# Side-chain swaps in a minibinder against an acyl-CoA thioesterase

The starting design was a 69-residue minibinder modeled against an acyl-CoA thioesterase from a Syntrophomonadaceae bacterium.

Target sequence: MNMIEGYHFCHSIRIRYTEIDGQMIVLNSNYLNYIVVTNCEFFRQLGIDVTNFEKAQFDIALVASNLEFKEPGFFDDLIQVNLKIGEIGNKSYKAEYAMVRETTGELLFTAKNVYVCFNPILKKSTPIPDYVRKKFQALQNT

Starting binder: MKRLRLSPHEAEYEDEEALKAFKRFKKAVKKLKKSNSPADRRELQRELIDVVEVFTREYPFGIVIDIKI

Predicted structure:
């Protein structure tokens, strides 16, 4: 199972029975949930504890998204979610997602998201923490 | 390809259910911008999921949605 060239991380998700319509096709809204799951696994791999803001000092809020629904996903498909980090600003960064059916390589869905770093206690945007910025930059240099 | 733009200041709808879903999304964005609370952020996420479902129900593929919050 090869990650898409140019991407930095991938995670496999099995499409569950509760995620489909009566035609056994994934309800498109579930692709948003697959992004969230993949982000959590991505941060876990980077050693960023997304369950503990006090420790990580890092949280994000979505401020823009471009979603494209290309082909149907089916019940019990194994979907590879590919993620890459794009432009890194002071408080924001871009993330791109490409989701393929593992058995065929068919592209099902893409997303281009803009996230802003956010302090949920102060309810304010913040600069990307240096340790996170360095982890993102390291991915882009390999 | 059908392109939809979802922002708090624009409305491009073809039916009543889609209009209602977008209005709820707009209210959730406005509420979040005032409170900036975790609870309102979760509510906005729920409303965004609902908008995506309603807008892609009849034409689920070959569609692009642009979202700005």
């Amino acid at each position: 199972m090869n990650m898409i060239e140019g991407y930095h991380f991938c995670h496999s998700i099995r499409i569950r029975y509760t995620e489909i319509d009566g035609q056994m096709i994934v309800l498109n809204s579930n692709y948003l949930n697959y992004i969230v799951v993949t982000n959590c696994e991505f941060f876990r791999q980077l050693g960023i504890d997304v369950t503990n803001f006090e420790k990580a000092q890092f949280d994000i809020a979505l401020v823009a998204s471009n979603l494209e629904f290309k082909e149907p996903g089916f019940f019990d498909d194994l979907i590879q979610v590919n993620l890459k980090i794009g432009e890194i600003g002071n408080k924001s960064y871009k993330a791109e997602y490409a989701m393929v059916r593992e058995t065929t390589g068919e592209l099902l869905f893409t997303a281009k998201n803009v996230y802003v770093c956010f302090n949920p206690i102060l309810k304010k945007s913040t600069p990307i923490p240096d340790y996170v910025r360095k982890k993102f930059q390291a991915l882009q240099n390999t | 390809m059908k392109r939809l733009r979802l922002s708090p200041h624009e409305a491009e709808y073809e039916d009543e259910e889609a209009l209602k879903a977008f209005k709820r999304f707009k209210k959730a964005v406005k509420k979040l911008k005032k409170s900036n609370s975790p609870a309102d952020r979760r509510e906005l996420q729920r409303e965004l999921i609902d908008v995506v479902e309603v807008f892609t129900r009849e034409y689920p593929f070959g569609i692009v949605i642009d979202i700005k919050i």

All structures and binding outcomes here were computed, and none was measured experimentally.

The binder's third strand and tail, G62 to I69, ran alongside the target strand from V63 to F69, joined by backbone hydrogen bonds. Binder helix 2 laid I49, V52 and T56 over a patch formed by target N28, L32 and F69. At the edges, binder F61 met the target loop K70 to P72, while binder N36 and R41 reached target F118. This design was the first reference, the best so far against which a variant was compared.

## F61Y and D66L

With F61Y and D66L, the binder appeared in the model to bind far less tightly, and no reliable pose emerged. Binder F61 had rested against target I25 and K70 to P72, and binder D66 had hydrogen-bonded to target N66. Tyrosine added a hydroxyl to the ring, while leucine could not keep that hydrogen bond. Either might have mattered.

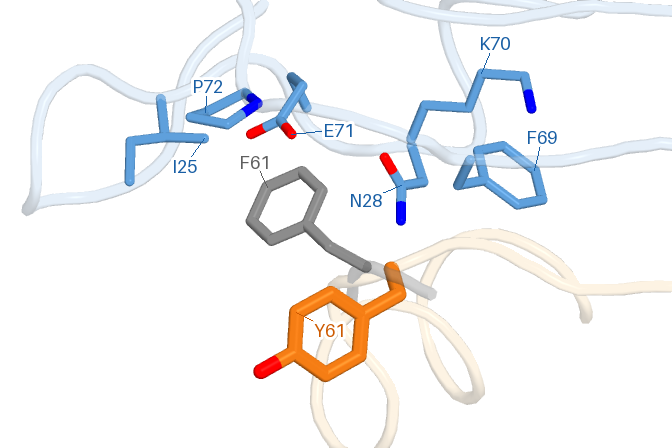
F61Y laid onto the reference pose near target I25 and K70 to P72, with the old side chain gray, the new one orange and target residues blue. These views use one predicted model apiece and draw its polar contacts as dashes; some don't hold up in repeat predictions, and the text doesn't count them.

## I63L and I69F

The I63L and I69F mutant was predicted to bind far less avidly than the reference, with its placement uncertain. Binder I63 had touched target F69, and binder I69 had covered target L62 and V63. Both swaps removed beta-branching, which favors extended backbone, and so may have loosened the ends of the strand pairing.

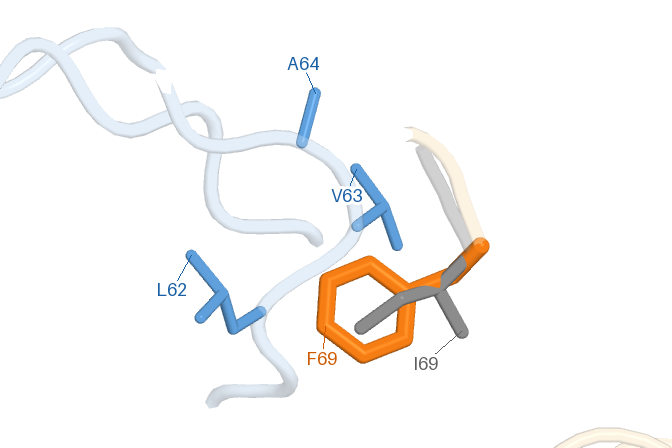
Binder I69F beside target L62, V63 and A64.

## I65W and I67Y

Taking on I65W and I67Y was expected to impair engagement severely, and the complex could not be modeled with confidence. Binder I65 had leaned on target F69, and binder I67 on target S65 and L67. Two large rings in the middle of the strand plausibly left too little room for the backbones to pair.

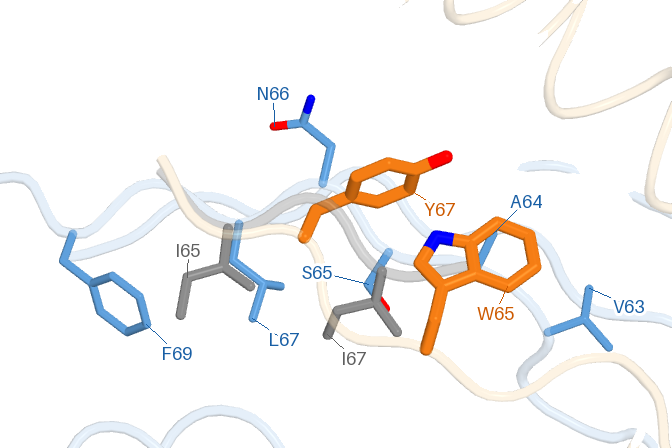
Binder I65W and I67Y along target V63 to L67 and F69.

## P38Y and I69Y

Introducing P38Y and I69Y lowered the predicted affinity. Binder P38 had only grazed target P120, and its replacement found no lasting partner. Binder Y69 kept the isoleucine's contacts with target L62 and V63. Elsewhere, binder R41 lost target F118 and binder I67 lost target L67, so the added bulk brought no evident return.

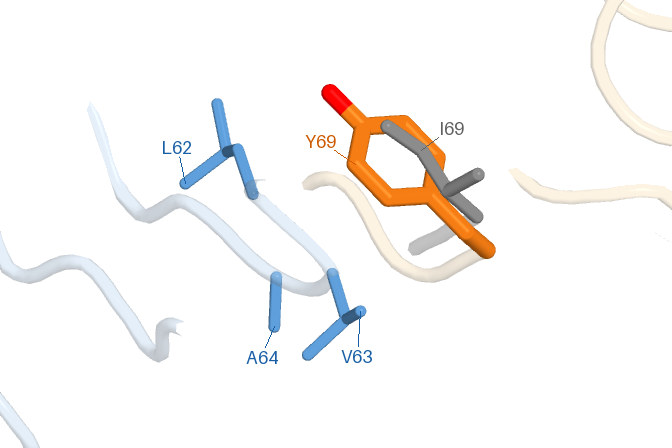
Binder I69Y next to target L62, V63 and A64.

## L48Y and E53D

For L48Y and E53D, the computed result was weaker binding. Both positions had been marginal contacts. Binder Y48 now pressed against target L32 and L62 and hydrogen-bonded to target S65, while binder D53 touched target L27 and hydrogen-bonded to target S29. However, binder I67 lost its side-chain contact with target S65 and L67. The tyrosine may have gained its place at the strand's expense.

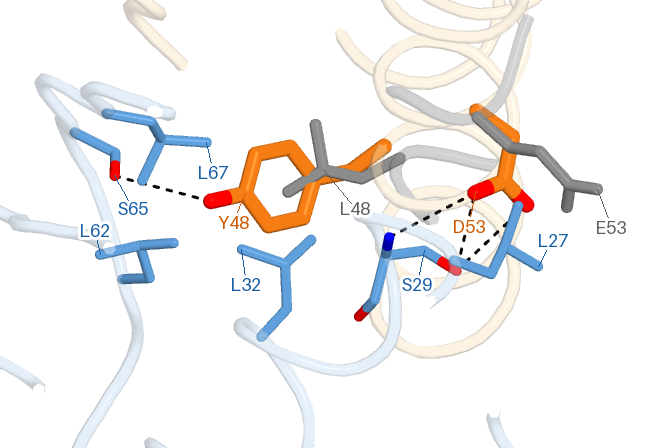
Binder L48Y and E53D among target L27, S29, L32, L62, S65 and L67.

## Q45I and I65F

With Q45I and I65F, modeled binding was far looser and gave no dependable pose. Binder Q45 had held no consistent contact, whereas binder I65 had paired with target L67 and touched target F69. As with tryptophan earlier, a ring at 65 may have crowded that spot, though Q45I could also have contributed.

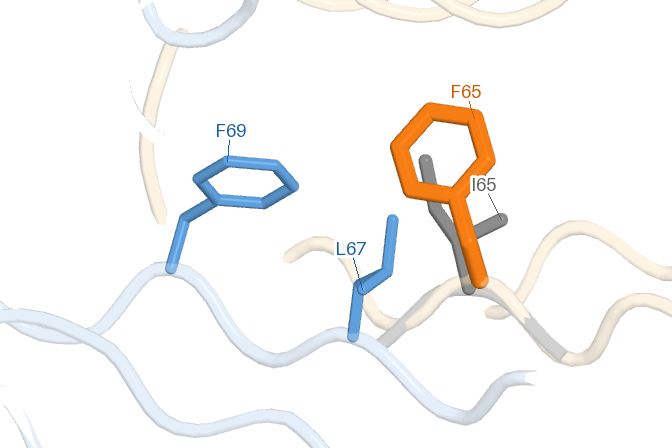
Binder I65F near target L67 and F69.

## L48Y and V52Q

The L48Y and V52Q mutant was expected to bind far less avidly, and its position on the target was unresolved. Binder L48 had brushed target L32 and L62, and binder V52 had nestled among target N28, L32 and F69. L48Y had still allowed a pose alongside E53D, which cast suspicion on the longer, polar glutamine in this largely nonpolar site.

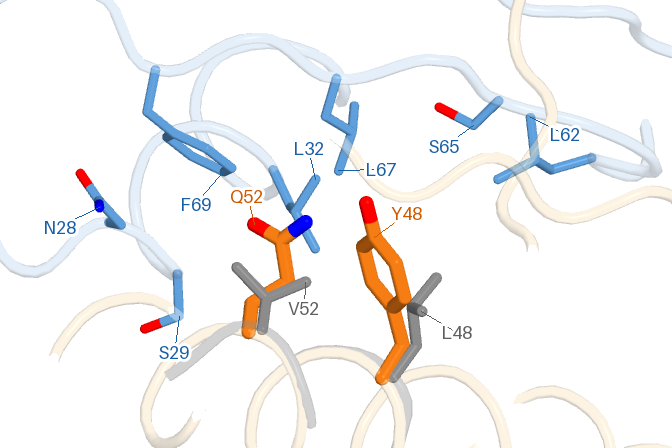
Binder V52Q and L48Y laid onto the reference pose near target N28, L32, L62 and F69.

## E53Q and I67V

Adopting E53Q and I67V enhanced predicted engagement. Where glutamate had hardly reached the target, binder Q53 lay against target L27 and hydrogen-bonded to target S29. A neutral amide can both donate and accept, which may have suited this spot. The smaller binder V67 gave up target L67 but kept its backbone pairing and side-chain contact with target S65. This variant became the reference.

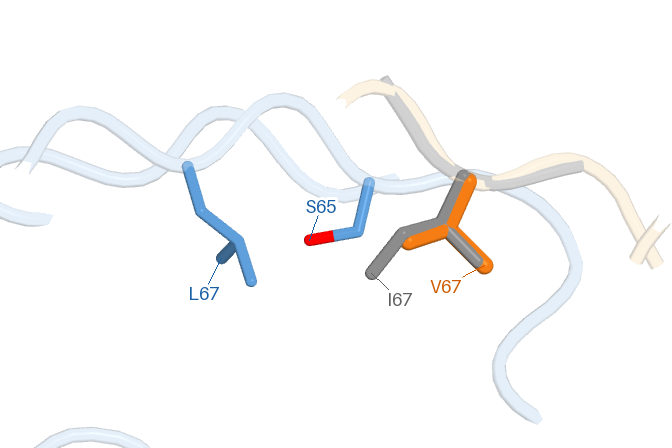
Binder I67V beside target S65 and L67.

## I49K and V64S

Introducing I49K and V64S raised the computed affinity. Binder I49 had touched only target L32. Lysine's long hydrocarbon stem kept that contact and added target S29, while its tip hydrogen-bonded to target N33. Binder S64 stayed against target E68, as valine had, and gained a hydrogen bond to target N66. Binder Q53 also bonded to the backbone of target N28. Both swaps appeared to satisfy nearby polar groups, and both were carried forward.

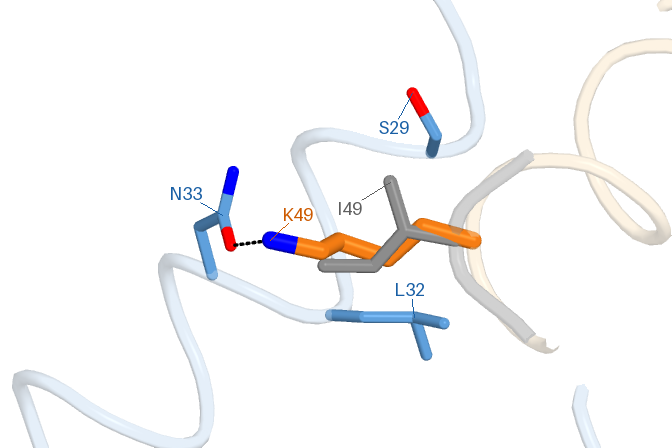
Binder I49K near target S29, L32 and N33.

## N36H and Q45F

The calculation for N36H and Q45F gave tighter binding. Binder H36 retained contact with target F118 and K123, but lost the asparagine's hydrogen bond to the K123 backbone. Binder F45 covered target L32 and V36, where glutamine had made no stable contact. Burying this nonpolar surface seemed the likelier source of the gain, although the swaps were not separated. Both entered the reference.

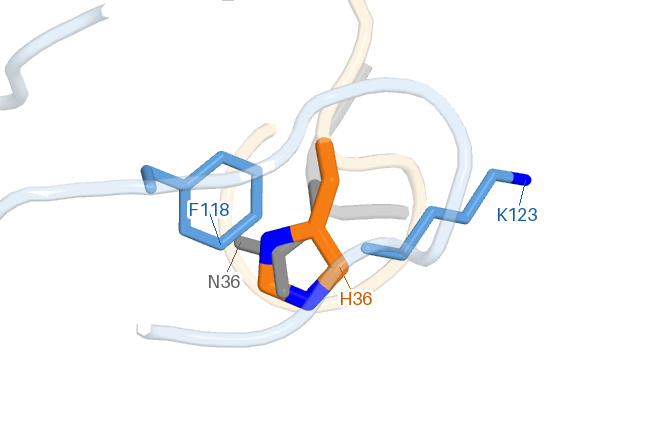
Binder N36H against target F118 and K123.

## G62N and I69L

With G62N and I69L, the binder appeared in the model to bind about as tightly. Binder N62 kept the glycine's backbone bond to target F69, and binder L69 matched the isoleucine's contacts with target L62 and V63, so beta-branching seemed dispensable there. Binder Q53 lost a hydrogen bond to target S29, and binder V67 lost side-chain contact with target S65. The reference was unchanged.

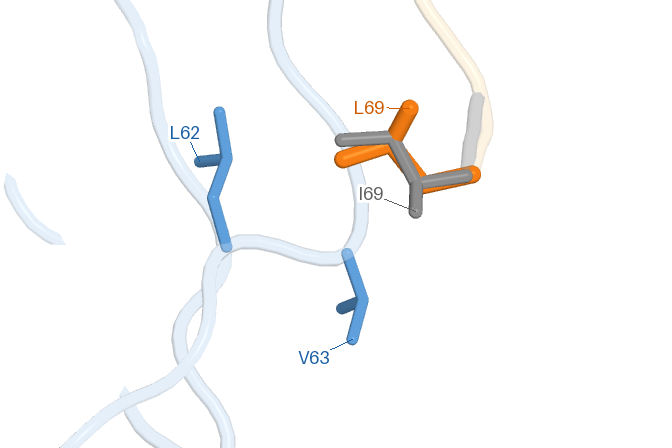
Binder I69L beside target L62 and V63.

## F45R and F61Y

The F45R and F61Y mutant was predicted to bind less avidly than the reference. Binder R45 abandoned target L32 and V36, presumably because a charged group suited them poorly. Binder Y61 kept target E71 and P72 but lost K70. Elsewhere, binder V52 touched target L32 again, while binder V67 slipped off target S65. Since F61Y allowed a pose here, D66L looked more suspect in their earlier pairing.

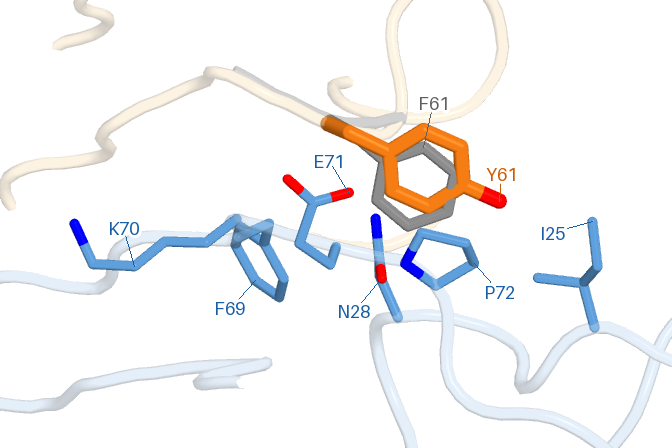
Binder F61Y near target I25 and K70 to P72.

## F45L and F61I

Taking on F45L and F61I was expected to weaken engagement sharply, and no trustworthy complex formed. Binder F45 had covered target L32 and V36, and binder F61 the target loop K70 to P72. Both replacements were hydrophobic but smaller, suggesting that a broad, flat ring mattered at one site or both.

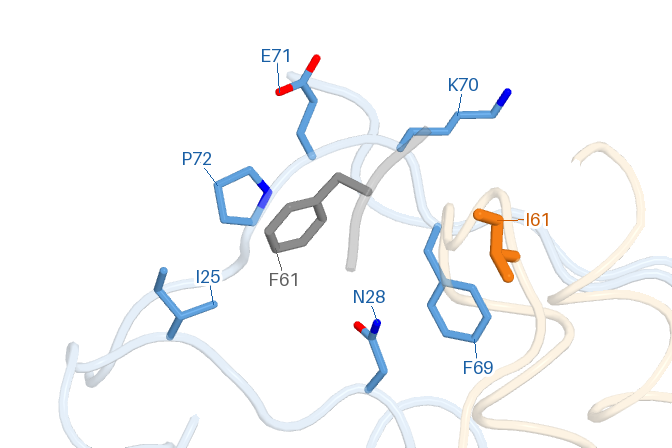
Binder F61I laid onto the reference pose near target I25 and K70 to P72.

## R41K and I65L

Introducing R41K and I65L left the predicted affinity about the same. By this stage binder R41 formed a salt bridge with target D59 and a hydrogen bond to the backbone of target I60, and lysine reproduced both. Binder L65 likewise kept the isoleucine's contacts with target L67 and F69. Binder V52 gained target L32, while binder V67 lost side-chain contact with target S65. Conserving charge and approximate size apparently sufficed, but neither swap was kept.

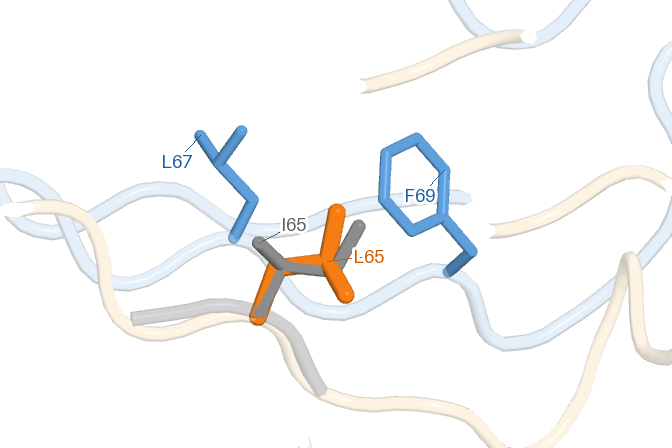
Binder I65L beside target L67 and F69.

## G62W and I65Q

Computed binding for G62W and I65Q was far weaker, without a credible pose. Binder G62 had bonded to the backbone of target F69, and binder I65 had touched its ring. Tryptophan may have been too large where asparagine had fitted, or glutamine too polar where leucine had served.

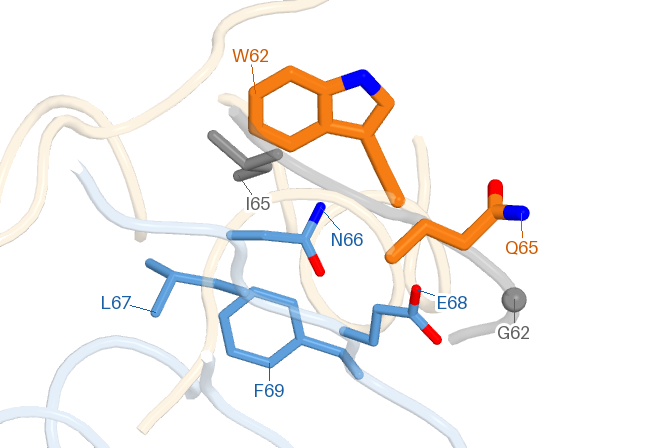
Binder G62W and I65Q laid onto the reference pose along target N66 to F69.

## V52Q and D66A

With V52Q and D66A, the modeled binder held the target far less tightly and could not be placed reliably. Glutamine again replaced the compact binder V52 beside target N28 and F69, and alanine removed the group with which binder D66 bonded to target N66. Both positions had featured in earlier large losses, but neither was ever changed alone.

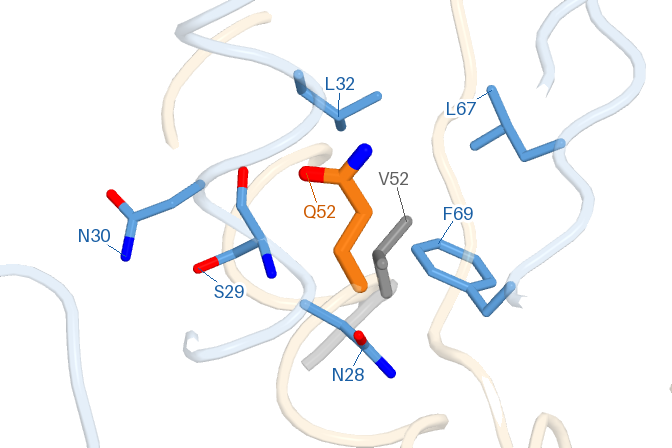
Binder V52Q laid onto the reference pose near target N28, S29, L32 and F69.

## The resulting design and the target's preferences

The best design carried N36H, Q45F, I49K, E53Q, V64S and I67V. It had a confidently modeled interface and was predicted to bind far better than the start.

Final binder: MKRLRLSPHEAEYEDEEALKAFKRFKKAVKKLKKSHSPADRRELFRELKDVVQVFTREYPFGISIDVKI

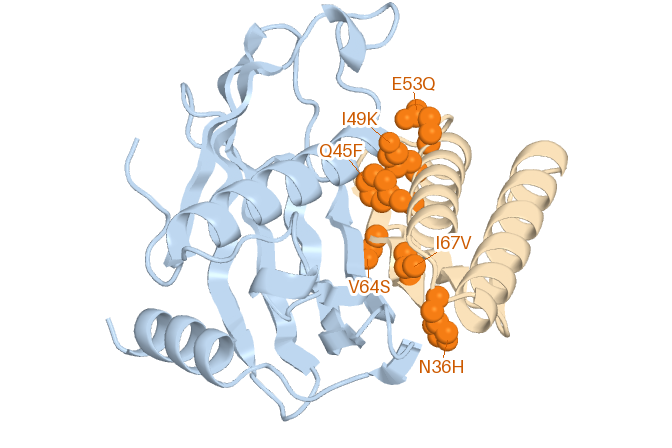
The final complex, with the target pale blue, the binder pale orange and side chains that differ from the start as orange spheres.

Because swaps came in pairs, preferences at single positions remained inferences. The predictions favored a binder strand paired with target V63 to F69, carrying modest aliphatic side chains at binder 63, 65, 67 and 69. Between them, serine at 64 and aspartate at 66 supplied hydrogen bonds to target N66.

On the binder helix, the models favored phenylalanine at 45 over target L32 and V36, and compact valine at 52 beside target F69. Around these, lysine at 49, glutamine at 53 and threonine at 56 met target N33, S29 and N28, respectively. A positive charge at binder 41 suited target D59, phenylalanine at 61 suited the target loop K70 to P72, and histidine at 36 was accommodated by target F118 and K123.

The predictions argued against new aromatic bulk along the binder strand or at 48, glutamine at 52 or 65, and nonpolar replacements for D66. They also disfavored giving up the phenylalanines at binder 45 and 61.